# A nanobody against a DUF86 domain-containing protein

The target, a DUF86 domain-containing protein from Bacillota: MKKYYEVIEKILQLLETIEEGFGYIKEQLEKLHYEEGLVVLKDAMEAIGSIESALHPIKAKLPENNLDVLTLTIKRNMDNAINSYEQGKEVYLVEQIEKETLPSFLTWKEELERALKPYVFS

The starting nanobody: QVQLQESGGGLVQPGGSLRLSCAASGSDEDQTFGGWYRQAPGKQRELVAAILTDDRIAYADSVKGRFTISRDNAKNTVYLQMNSLKPEDTAVYYCTALDEEEFSMYWGQGTQVTVSS

The two are predicted to dock like this:
Amino acid sequence: MKKYYEVIEKILQLLETIEEGFGYIKEQLEKLHYEEGLVVLKDAMEAIGSIESALHPIKAKLPENNLDVLTLTIKRNMDNAINSYEQGKEVYLVEQIEKETLPSFLTWKEELERALKPYVFS
Amino acid sequence: QVQLQESGGGLVQPGGSLRLSCAASGSDEDQTFGGWYRQAPGKQRELVAAILTDDRIAYADSVKGRFTISRDNAKNTVYLQMNSLKPEDTAVYYCTALDEEEFSMYWGQGTQVTVSS
């Protein structure tokens, strides 16, 4: 686990950056600045994918967790938000982000932090 | 099934005011007002004023301070008060309703607003 120390710390830092990104997304959507919000949402999708890839070498060494299910939930919810915009249903976006997308990210973040943090502070 | 009827459009001089109405008729309590859209010739349809699904009100930058949404729940009607109208506000204005259970939108037929001297 010591050889993964830097990767784990970068993952934990990126989780905070993604959460700050959701704050920006909410602010832009509340102003009807949908393009600005969706650029950051797509960046968050890429970052989550990068975290998933970086986790792959160490997944078997993690304590029992629900990350596979939670990752699918986030991906579905982000796809739903993008589809709402593309279908001209952007009035739904603020509520989708606040009640569906962001909560699923926070649940995934919490589970990932629970699984990873013991290996950073030992 | 919800039916939406816009009214109150017309011709007005720059600086004038109009009040659009969106009357909803139909049977479904799961439906709520979505927003006012407009479409000018040769341009994409845009959302200009909305009641978000948690009842917050939002306006596009181009109309903020000039347009105001209000609601009369007893009449199942939403209004768009448009003040300080500019030629750039010329468009067909549509109201929308949301069915959150089916994740669908209903559109009115539109009402023409023309701002011209």
């Amino acid at each position: 686990m010591k050889k993964y120390y830097e990767v784990i710390e970068k993952i934990l830092q990126l989780l905070e950056t993604i959460e700050e990104g959701f704050g920006y997304i909410k602010e832009q959507l509340e102003k009807l600045h949908y393009e600005e919000g969706l650029v950051v949402l797509k960046d968050a999708m890429e970052a989550i994918g990068s975290i998933e890839s970086a986790l792959h070498p160490i997944k078997a060494k993690l304590p029992e967790n629900n990350l596979d299910v939670l990752t699918l939930t986030i991906k579905r919810n982000m796809d739903n938000a993008i589809n709402s915009y593309e279908q001209g249903k952007e009035v739904y976006l603020v509520e989708q982000i606040e009640k569906e997308t962001l909560p699923s990210f926070l649940t995934w973040k919490e589970e990932l932090e629970r699984a990873l943090k013991p290996y950073v502070f030992s | 099934q919800v039916q939406l009827q816009e009214s109150g459009g017309g011709l007005v001089q720059p600086g004038g005011s109009l009040r659009l109405s969106c009357a909803a008729s139909g049977s479904d309590e799961d439906q709520t007002f979505g927003g006012w859209y407009r479409q000018a010739p040769g341009k994409q349809r845009e959302l200009v004023a909305a009641i978000l699904t948690d009842d917050r009100i939002a306006y596009a930058d181009s109309v903020k301070g000039r347009f105001t949404i209000s609601r009369d729940n007893a009449k199942n009607t939403v209004y768009l008060q448009m003040n300080s109208l500019k030629p750039e506000d010329t468009a067909v204005y549509y109201c929308t309703a949301l069915d959150e259970e089916e994740f669908s939108m209903y559109w009115g037929q539109g009402t023409q607003v023309t701002v011209s001297s």

The site is largely helical and joins two stretches of the target, around residues 29–34 and 88–100. It mixes nonpolar and aromatic side chains with glutamates and lysines. Numbering runs sequentially along each chain and follows no antibody scheme.

All structures and binding effects here are computed rather than measured, and may be mistaken. Each step mutates the working design, the best nanobody so far.

## The surface around target Tyr92 and Glu95

Step 1 puts serine in place of Thr53, which hydrogen-bonds to target Glu95 from the binder's CDR2 loop, and arginine in place of binder Glu100, which lies near that glutamate in CDR3. What does this do to the predicted strength of the complex?

It strengthens it, and both mutations are kept. Ser53 still touches target Glu95 without the hydrogen bond, while Arg100 forms a salt bridge to it. Turning repulsion into attraction is a plausible reason, though neither mutation is tested alone.

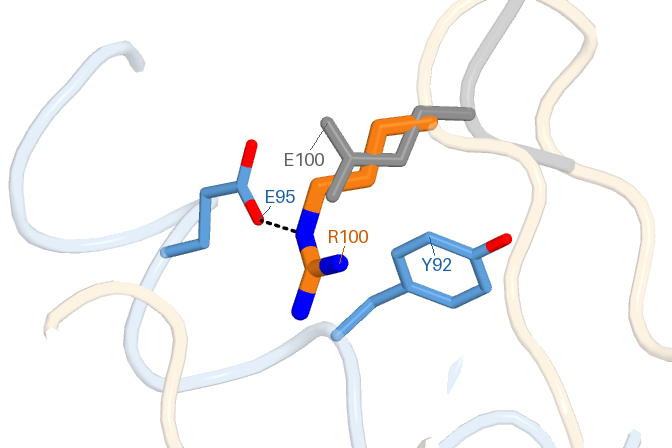
Arginine (orange) in place of binder Glu100 (gray), with target Tyr92 and Glu95 in blue. These views use one predicted model apiece and draw its polar contacts as dashes; some don't hold up in repeat predictions, and the text doesn't count them.

Step 2 puts asparagine in place of Ser53, phenylalanine in place of Tyr59, isoleucine in place of Leu98 and leucine in place of Phe103. On the target, Ser53 touches Glu95, Tyr59 grazes Lys31 and Leu32, and Leu98 rests on Val91 and Tyr92. Phe103 lies against target Lys89, Tyr92 and Gln96, with a backbone hydrogen bond to Lys89. Would these mutations tighten or loosen the modelled grip?

They loosen it greatly and are dropped. No reliable binding position emerges. Disturbed packing around target Tyr92 may contribute.

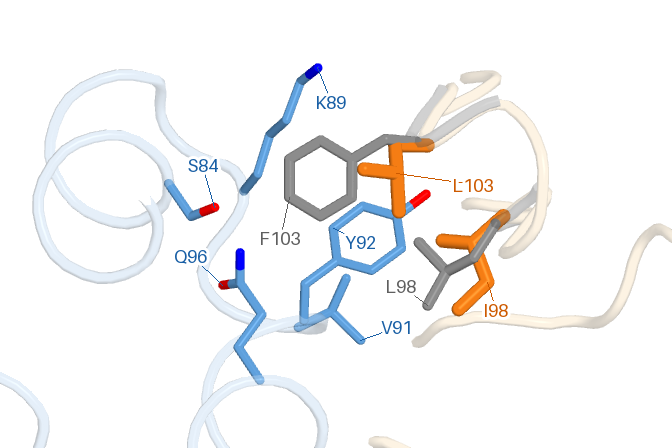
Leucine in place of Phe103 and isoleucine in place of Leu98, near target Lys89, Val91, Tyr92 and Gln96.

Step 3 puts arginine in place of Ala58, which rests on target Leu32, and tyrosine in place of Arg100, the partner of target Glu95. If these were the only differences from the working design, would predicted binding remain the same?

No, it falls sharply, and neither is kept. The nanobody's placement becomes uncertain, perhaps because nothing takes over the salt bridge to target Glu95.

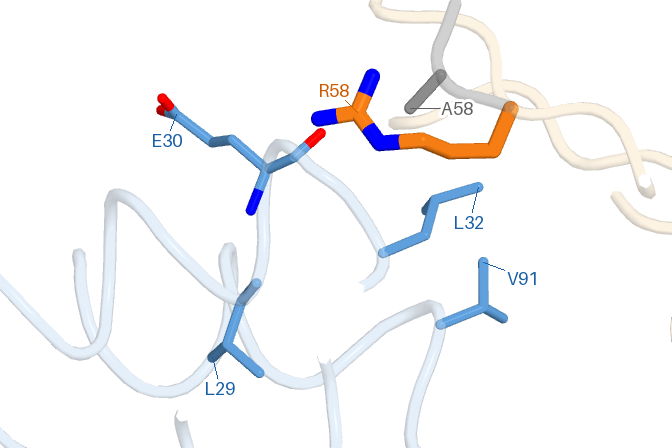
Arginine in place of Ala58, beside target Leu29, Glu30, Leu32 and Val91.

## CDR3 along target Lys89 and Tyr92

Step 4 puts proline in place of Asp99, which has a backbone hydrogen bond to target Tyr92, and leucine in place of Phe103, which leans on that tyrosine. Is binding expected to be tighter or looser?

Much looser, so both are discarded. There is no dependable structure to inspect, but proline restricts the backbone and lacks an amide hydrogen, while leucine offers less surface than phenylalanine. Either could unsettle the loop.

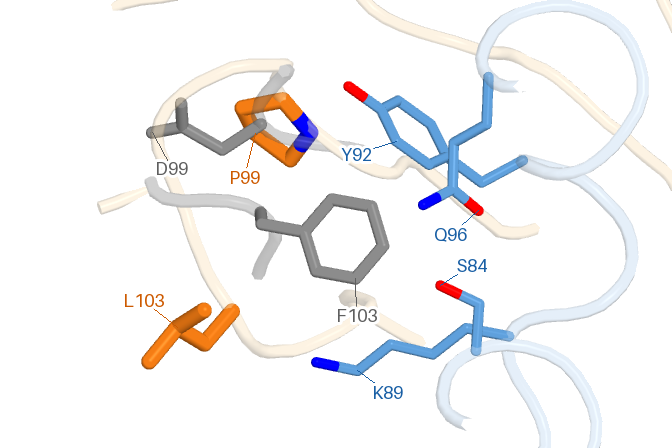
Leucine in place of Phe103 and proline in place of Asp99, with target Lys89, Tyr92 and Gln96.

Step 5 puts phenylalanine in place of Arg100, paired with target Glu95, and valine in place of Phe103, set against target Lys89, Tyr92 and Gln96. How does this change predicted affinity?

It probably lowers it a great deal, and the working design stands. The complex has no clear arrangement, possibly because a salt bridge and a broad packing surface go together.

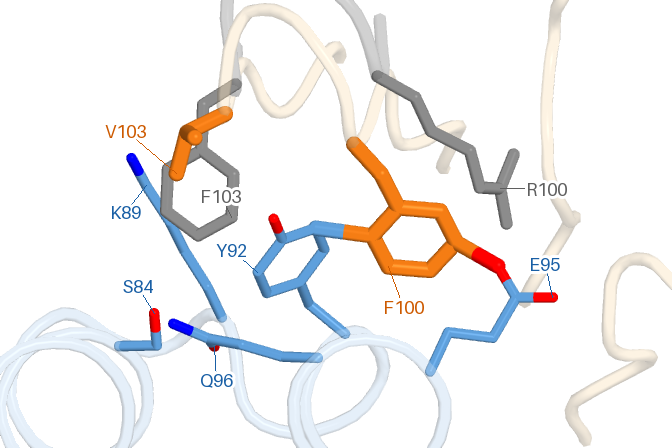
Valine in place of Phe103 and phenylalanine in place of Arg100, near target Lys89, Tyr92, Glu95 and Gln96.

Step 6 puts isoleucine in place of Arg100, again the partner of target Glu95, and alanine in place of Ser104, which has a backbone hydrogen bond to target Tyr92. What does this do to the computed strength of the complex?

It weakens it severely, and both are dropped. The new contacts cannot be trusted. Alanine can still make backbone bonds, so the lost charge is a natural suspect, though an unproven one.

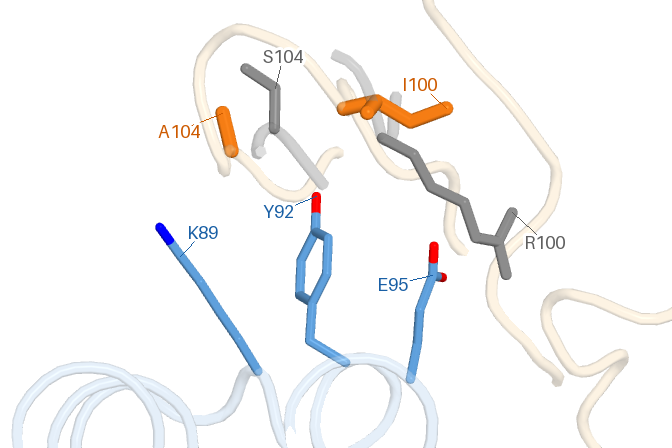
Isoleucine in place of Arg100 and alanine in place of Ser104, with target Lys89, Tyr92 and Glu95.

Step 7 puts lysine in place of Arg56, which forms a salt bridge with target Glu30, and arginine in place of Phe103, which lies on target Lys89, Tyr92 and Gln96. Would the predicted grip tighten or loosen?

It tightens, and both mutations join the working design. Lys56 preserves the salt bridge. Arg103 keeps the backbone bond to target Lys89 and the packing against Tyr92 and Gln96, and adds a salt bridge to target Glu100. Arginine's long stem may do part of the ring's job while its tip reaches a negative charge, although Lys56 could share the credit.

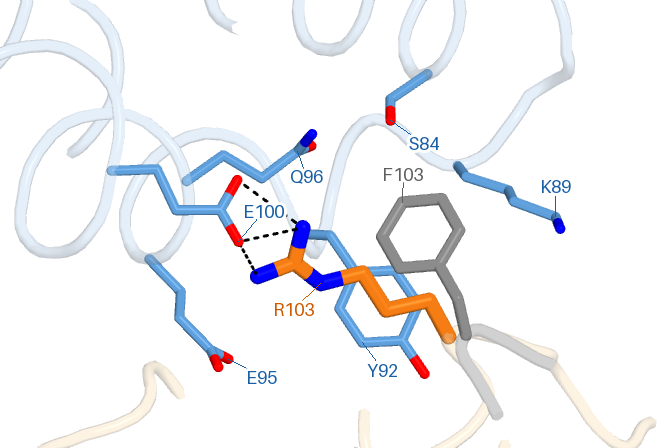
Arginine in place of Phe103, among target Lys89, Tyr92, Gln96 and Glu100.

Step 8 puts leucine in place of Arg103, with the contacts just described, and glutamine in place of Met105, which rests on target Lys89 and Val91. With only these differences, would computed binding stay the same?

No, it drops steeply, and neither is kept. Leu103 retains the backbone bond and touches target Tyr92, but loses target Gln96 and Glu100. Gln105 only brushes target Gly88 and Lys89. The lost salt bridge and thinner packing probably outweigh a new bridge from binder Lys56 to target Glu98.

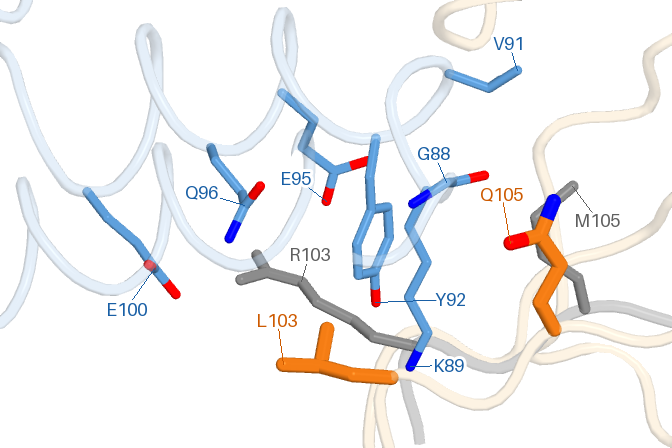
Leucine in place of Arg103 and glutamine in place of Met105, with target Lys89, Val91, Tyr92 and Glu100.

Step 9 puts isoleucine in place of Leu98, which covers target Val91 and Tyr92, and leucine in place of Arg103, the partner of target Glu100. Is the prediction tighter or looser binding?

Far looser, and the working design is unchanged. No convincing complex appears. Leucine cannot form the salt bridge, and isoleucine, which branches nearer the backbone, may fit position 98 less well.

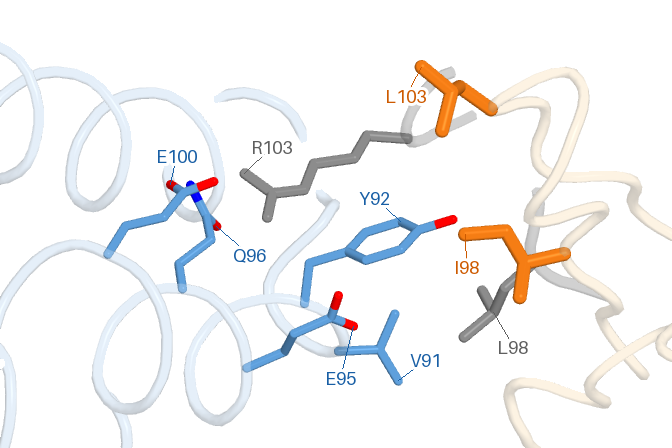
Leucine in place of Arg103 and isoleucine in place of Leu98, overlaid on the earlier design's pose beside target Val91, Tyr92 and Glu100.

## The binder loops and the target's glutamates

Step 10 puts arginine in place of Ser53, now only skimming target Glu95 and Glu98, and leucine in place of Tyr59, which grazes target Lys31 and Leu32. How does expected affinity change?

It probably falls a long way, so both are dropped. The nanobody finds no well-defined position, and the faint original contacts do not explain why.

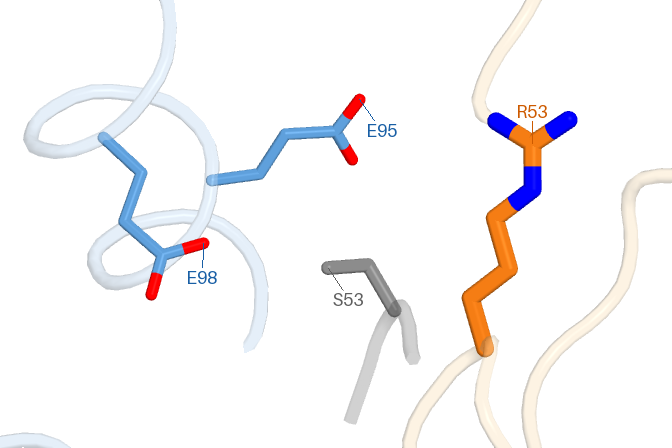
Arginine in place of Ser53, near target Glu95 and Glu98.

Step 11 puts phenylalanine in place of Gly34, lysine in place of Leu52, histidine in place of Lys56 and serine in place of Arg103. On the target, Gly34 brushes Val91, Leu52 and Lys56 meet Glu30, and Arg103 reaches Tyr92, Gln96 and Glu100. What happens to the predicted strength of the complex?

It weakens greatly, and all four are discarded. The binding geometry is unresolved. Losing the salt bridges from binder positions 56 and 103 could matter, as could crowding from a ring where glycine sits.

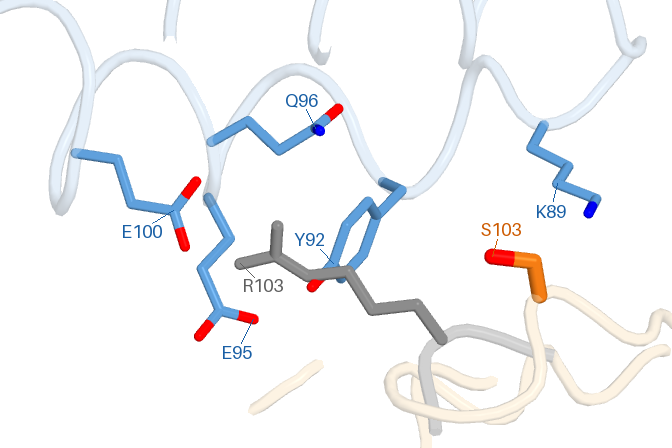
Serine in place of Arg103, with target Lys89, Tyr92, Gln96 and Glu100.

Step 12 puts serine in place of binder Glu29, which has no stable target contact, and phenylalanine in place of Arg100, which pairs with target Glu95. Would this tighten or loosen the computed grip?

It loosens it drastically, and neither is kept. No reliable placement results. Leaving target Glu95 without a positive partner is the likelier cause, though an indirect effect of Ser29 remains possible.

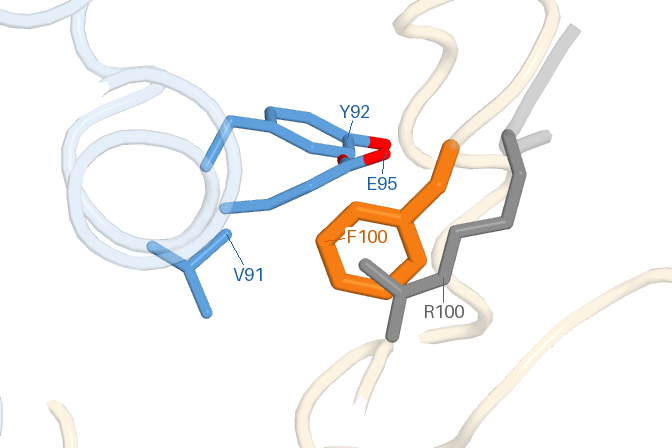
Phenylalanine in place of Arg100, beside target Val91, Tyr92 and Glu95.

Step 13 puts isoleucine in place of Asp28, arginine in place of Ala58, phenylalanine in place of Arg100 and phenylalanine in place of Met105. Asp28 makes no lasting contact, while on the target Ala58 meets Leu32, Arg100 pairs with Glu95, and Met105 covers Lys89 and Val91. With nothing else altered, would predicted binding remain the same?

No, it decreases, and the working design stands. Ile28 stays clear of the target, Arg58 forms salt bridges to target Glu30 and Glu98, Phe100 spreads along the helix from target Tyr92 to Glu100, and Phe105 meets target Lys89 and Tyr92. These gains may not repay the loss of the Glu95 salt bridge, of Leu98's packing against target Val91 and of Asp99's backbone bond to target Tyr92.

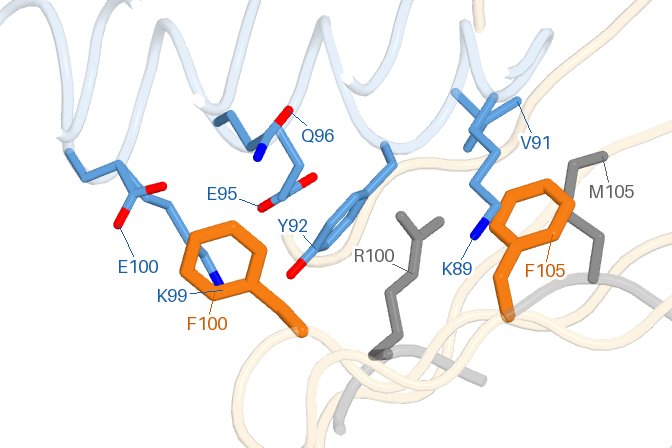
Phenylalanine in place of both Arg100 and Met105, with target Lys89, Val91, Tyr92 and Glu95.

Step 14 puts proline in place of Gly34, which lightly touches target Val91, and tyrosine in place of Arg103, which spans target Tyr92, Gln96 and Glu100. Is modelled binding tighter or looser?

Much looser, so both are dropped. The complex is too uncertain to read. Tyrosine lacks the charge to pair with target Glu100, and proline may strain the backbone in CDR1.

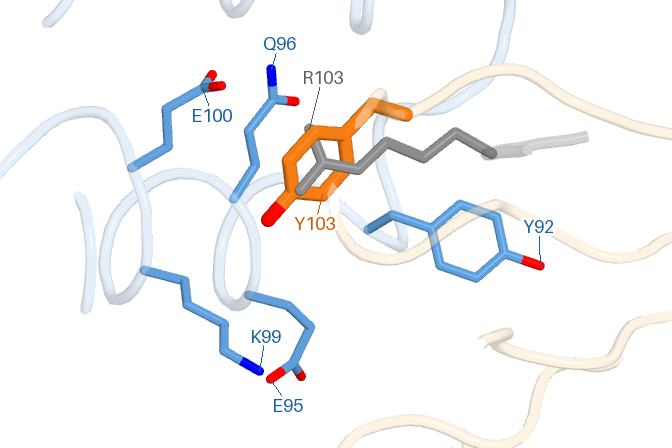
Tyrosine in place of Arg103, near target Tyr92, Gln96, Lys99 and Glu100.

Step 15 puts leucine in place of Ser53, isoleucine in place of Leu98, lysine in place of Arg100 and tyrosine in place of Arg103. On the target, Ser53 skims Glu95 and Glu98, Leu98 covers Val91 and Tyr92, and the arginines pair with Glu95 and Glu100. How does this change computed affinity?

It probably lowers it sharply, and none is kept. No trustworthy arrangement emerges, even though lysine preserves a positive charge. Ile98 and Tyr103 each appear in earlier large losses, but neither is isolated.

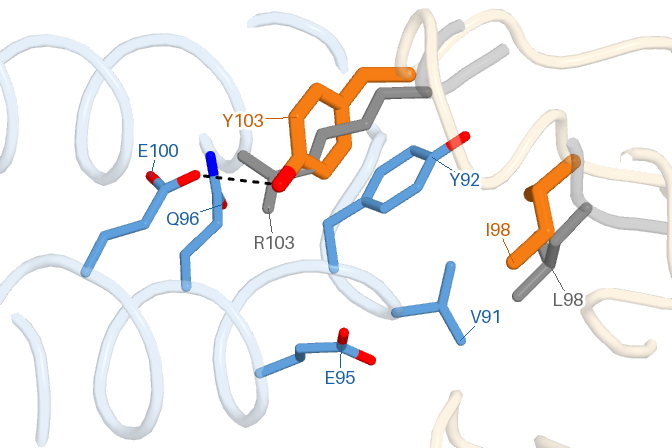
Tyrosine in place of Arg103 and isoleucine in place of Leu98, with target Val91, Tyr92, Gln96 and Glu100.

## CDR2 beside target Glu30 and Leu32

Step 16 puts isoleucine in place of Tyr59, which grazes target Lys31 and Leu32, and asparagine in place of Asp99, with its backbone bond to target Tyr92. What does this do to the modelled strength of the complex?

Nothing notable, and the working design stays. Ile59 gains a hydrogen bond between its backbone and that of target Glu30, and binder Tyr37 hydrogen-bonds to target Glu90. Meanwhile Asn99 only brushes target Tyr92, and Arg103 loses its backbone bond to target Lys89. Gains and losses seem to cancel.

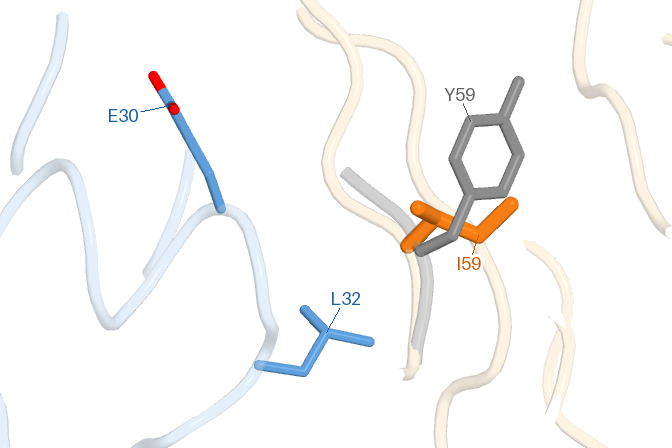
Isoleucine in place of Tyr59, with the old binder overlaid on the new pose beside target Glu30 and Leu32.

Step 17 puts arginine in place of Ser53, proline in place of Ile57, arginine in place of Ala58 and tyrosine in place of Arg100. Ile57 has no consistent contact, while on the target Ser53 skims Glu95 and Glu98, Ala58 rests on Leu32, and Arg100 pairs with Glu95. Would the predicted grip tighten or loosen?

It tightens, and all four are kept. Arg53 now forms the salt bridge to target Glu95, and Tyr100 lies against target Tyr92 and Glu95. Arg58 pairs with target Glu30 and touches Val94, while Pro57 stays off the target. Arg58 and Tyr100 fare badly by themselves in step 3, so context matters. Arg53 may free position 100 for packing by supplying the charge, though Pro57 or the step 7 mutations could also contribute.

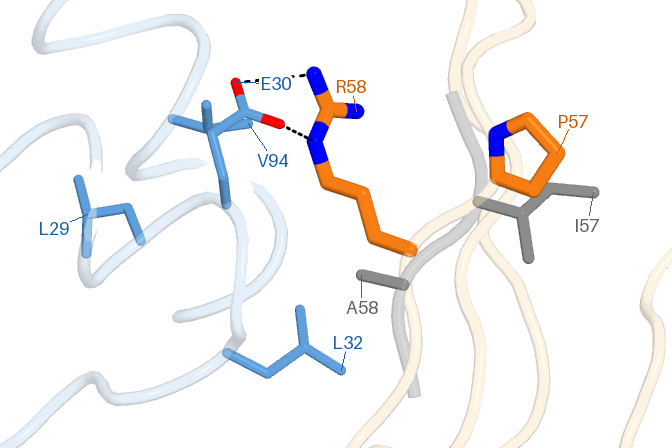
Arginine in place of Ala58 and proline in place of Ile57, near target Leu29, Glu30, Leu32 and Val94.

## The whole interface

The best design overall combines steps 1, 7 and 17: QVQLQESGGGLVQPGGSLRLSCAASGSDEDQTFGGWYRQAPGKQRELVAAILRDDKPRYADSVKGRFTISRDNAKNTVYLQMNSLKPEDTAVYYCTALDYEERSMYWGQGTQVTVSS

It is predicted to bind far better than the starting nanobody, with moderate confidence in the modelled interface.

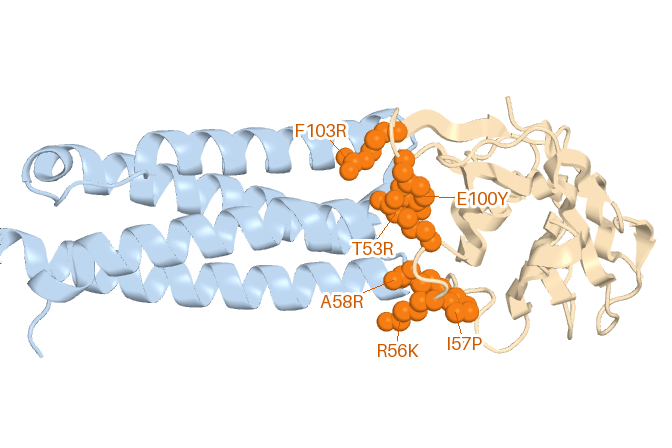
The final complex, with the target pale blue, the binder pale orange and side chains that differ from the start as orange spheres.

The predictions favor positive side chains facing the target's glutamates: Lys56 and Arg58 for target Glu30, Arg103 for target Glu100, and an arginine at binder position 53 or 100 for target Glu95. Every improvement includes a salt bridge to Glu95.

They also favor keeping nonpolar packing around target Val91 and Tyr92, supplied by binder Leu47, Leu98 and Met105, and by Tyr100 when Arg53 is present. Binder positions 99 and 104 make backbone hydrogen bonds to target Tyr92, position 103 makes one to target Lys89, and framework Asp61 hydrogen-bonds to target His33.

The predictions argue against leaving target Glu95 unpaired, putting leucine, valine, serine or tyrosine at binder position 103, or replacing binder Gly34, Leu98 or Met105. Because every step combines mutations, these warnings apply most firmly to the combinations tried. The favored designs add charge pairs while preserving CDR3's backbone bonds and its packing against target Val91 and Tyr92.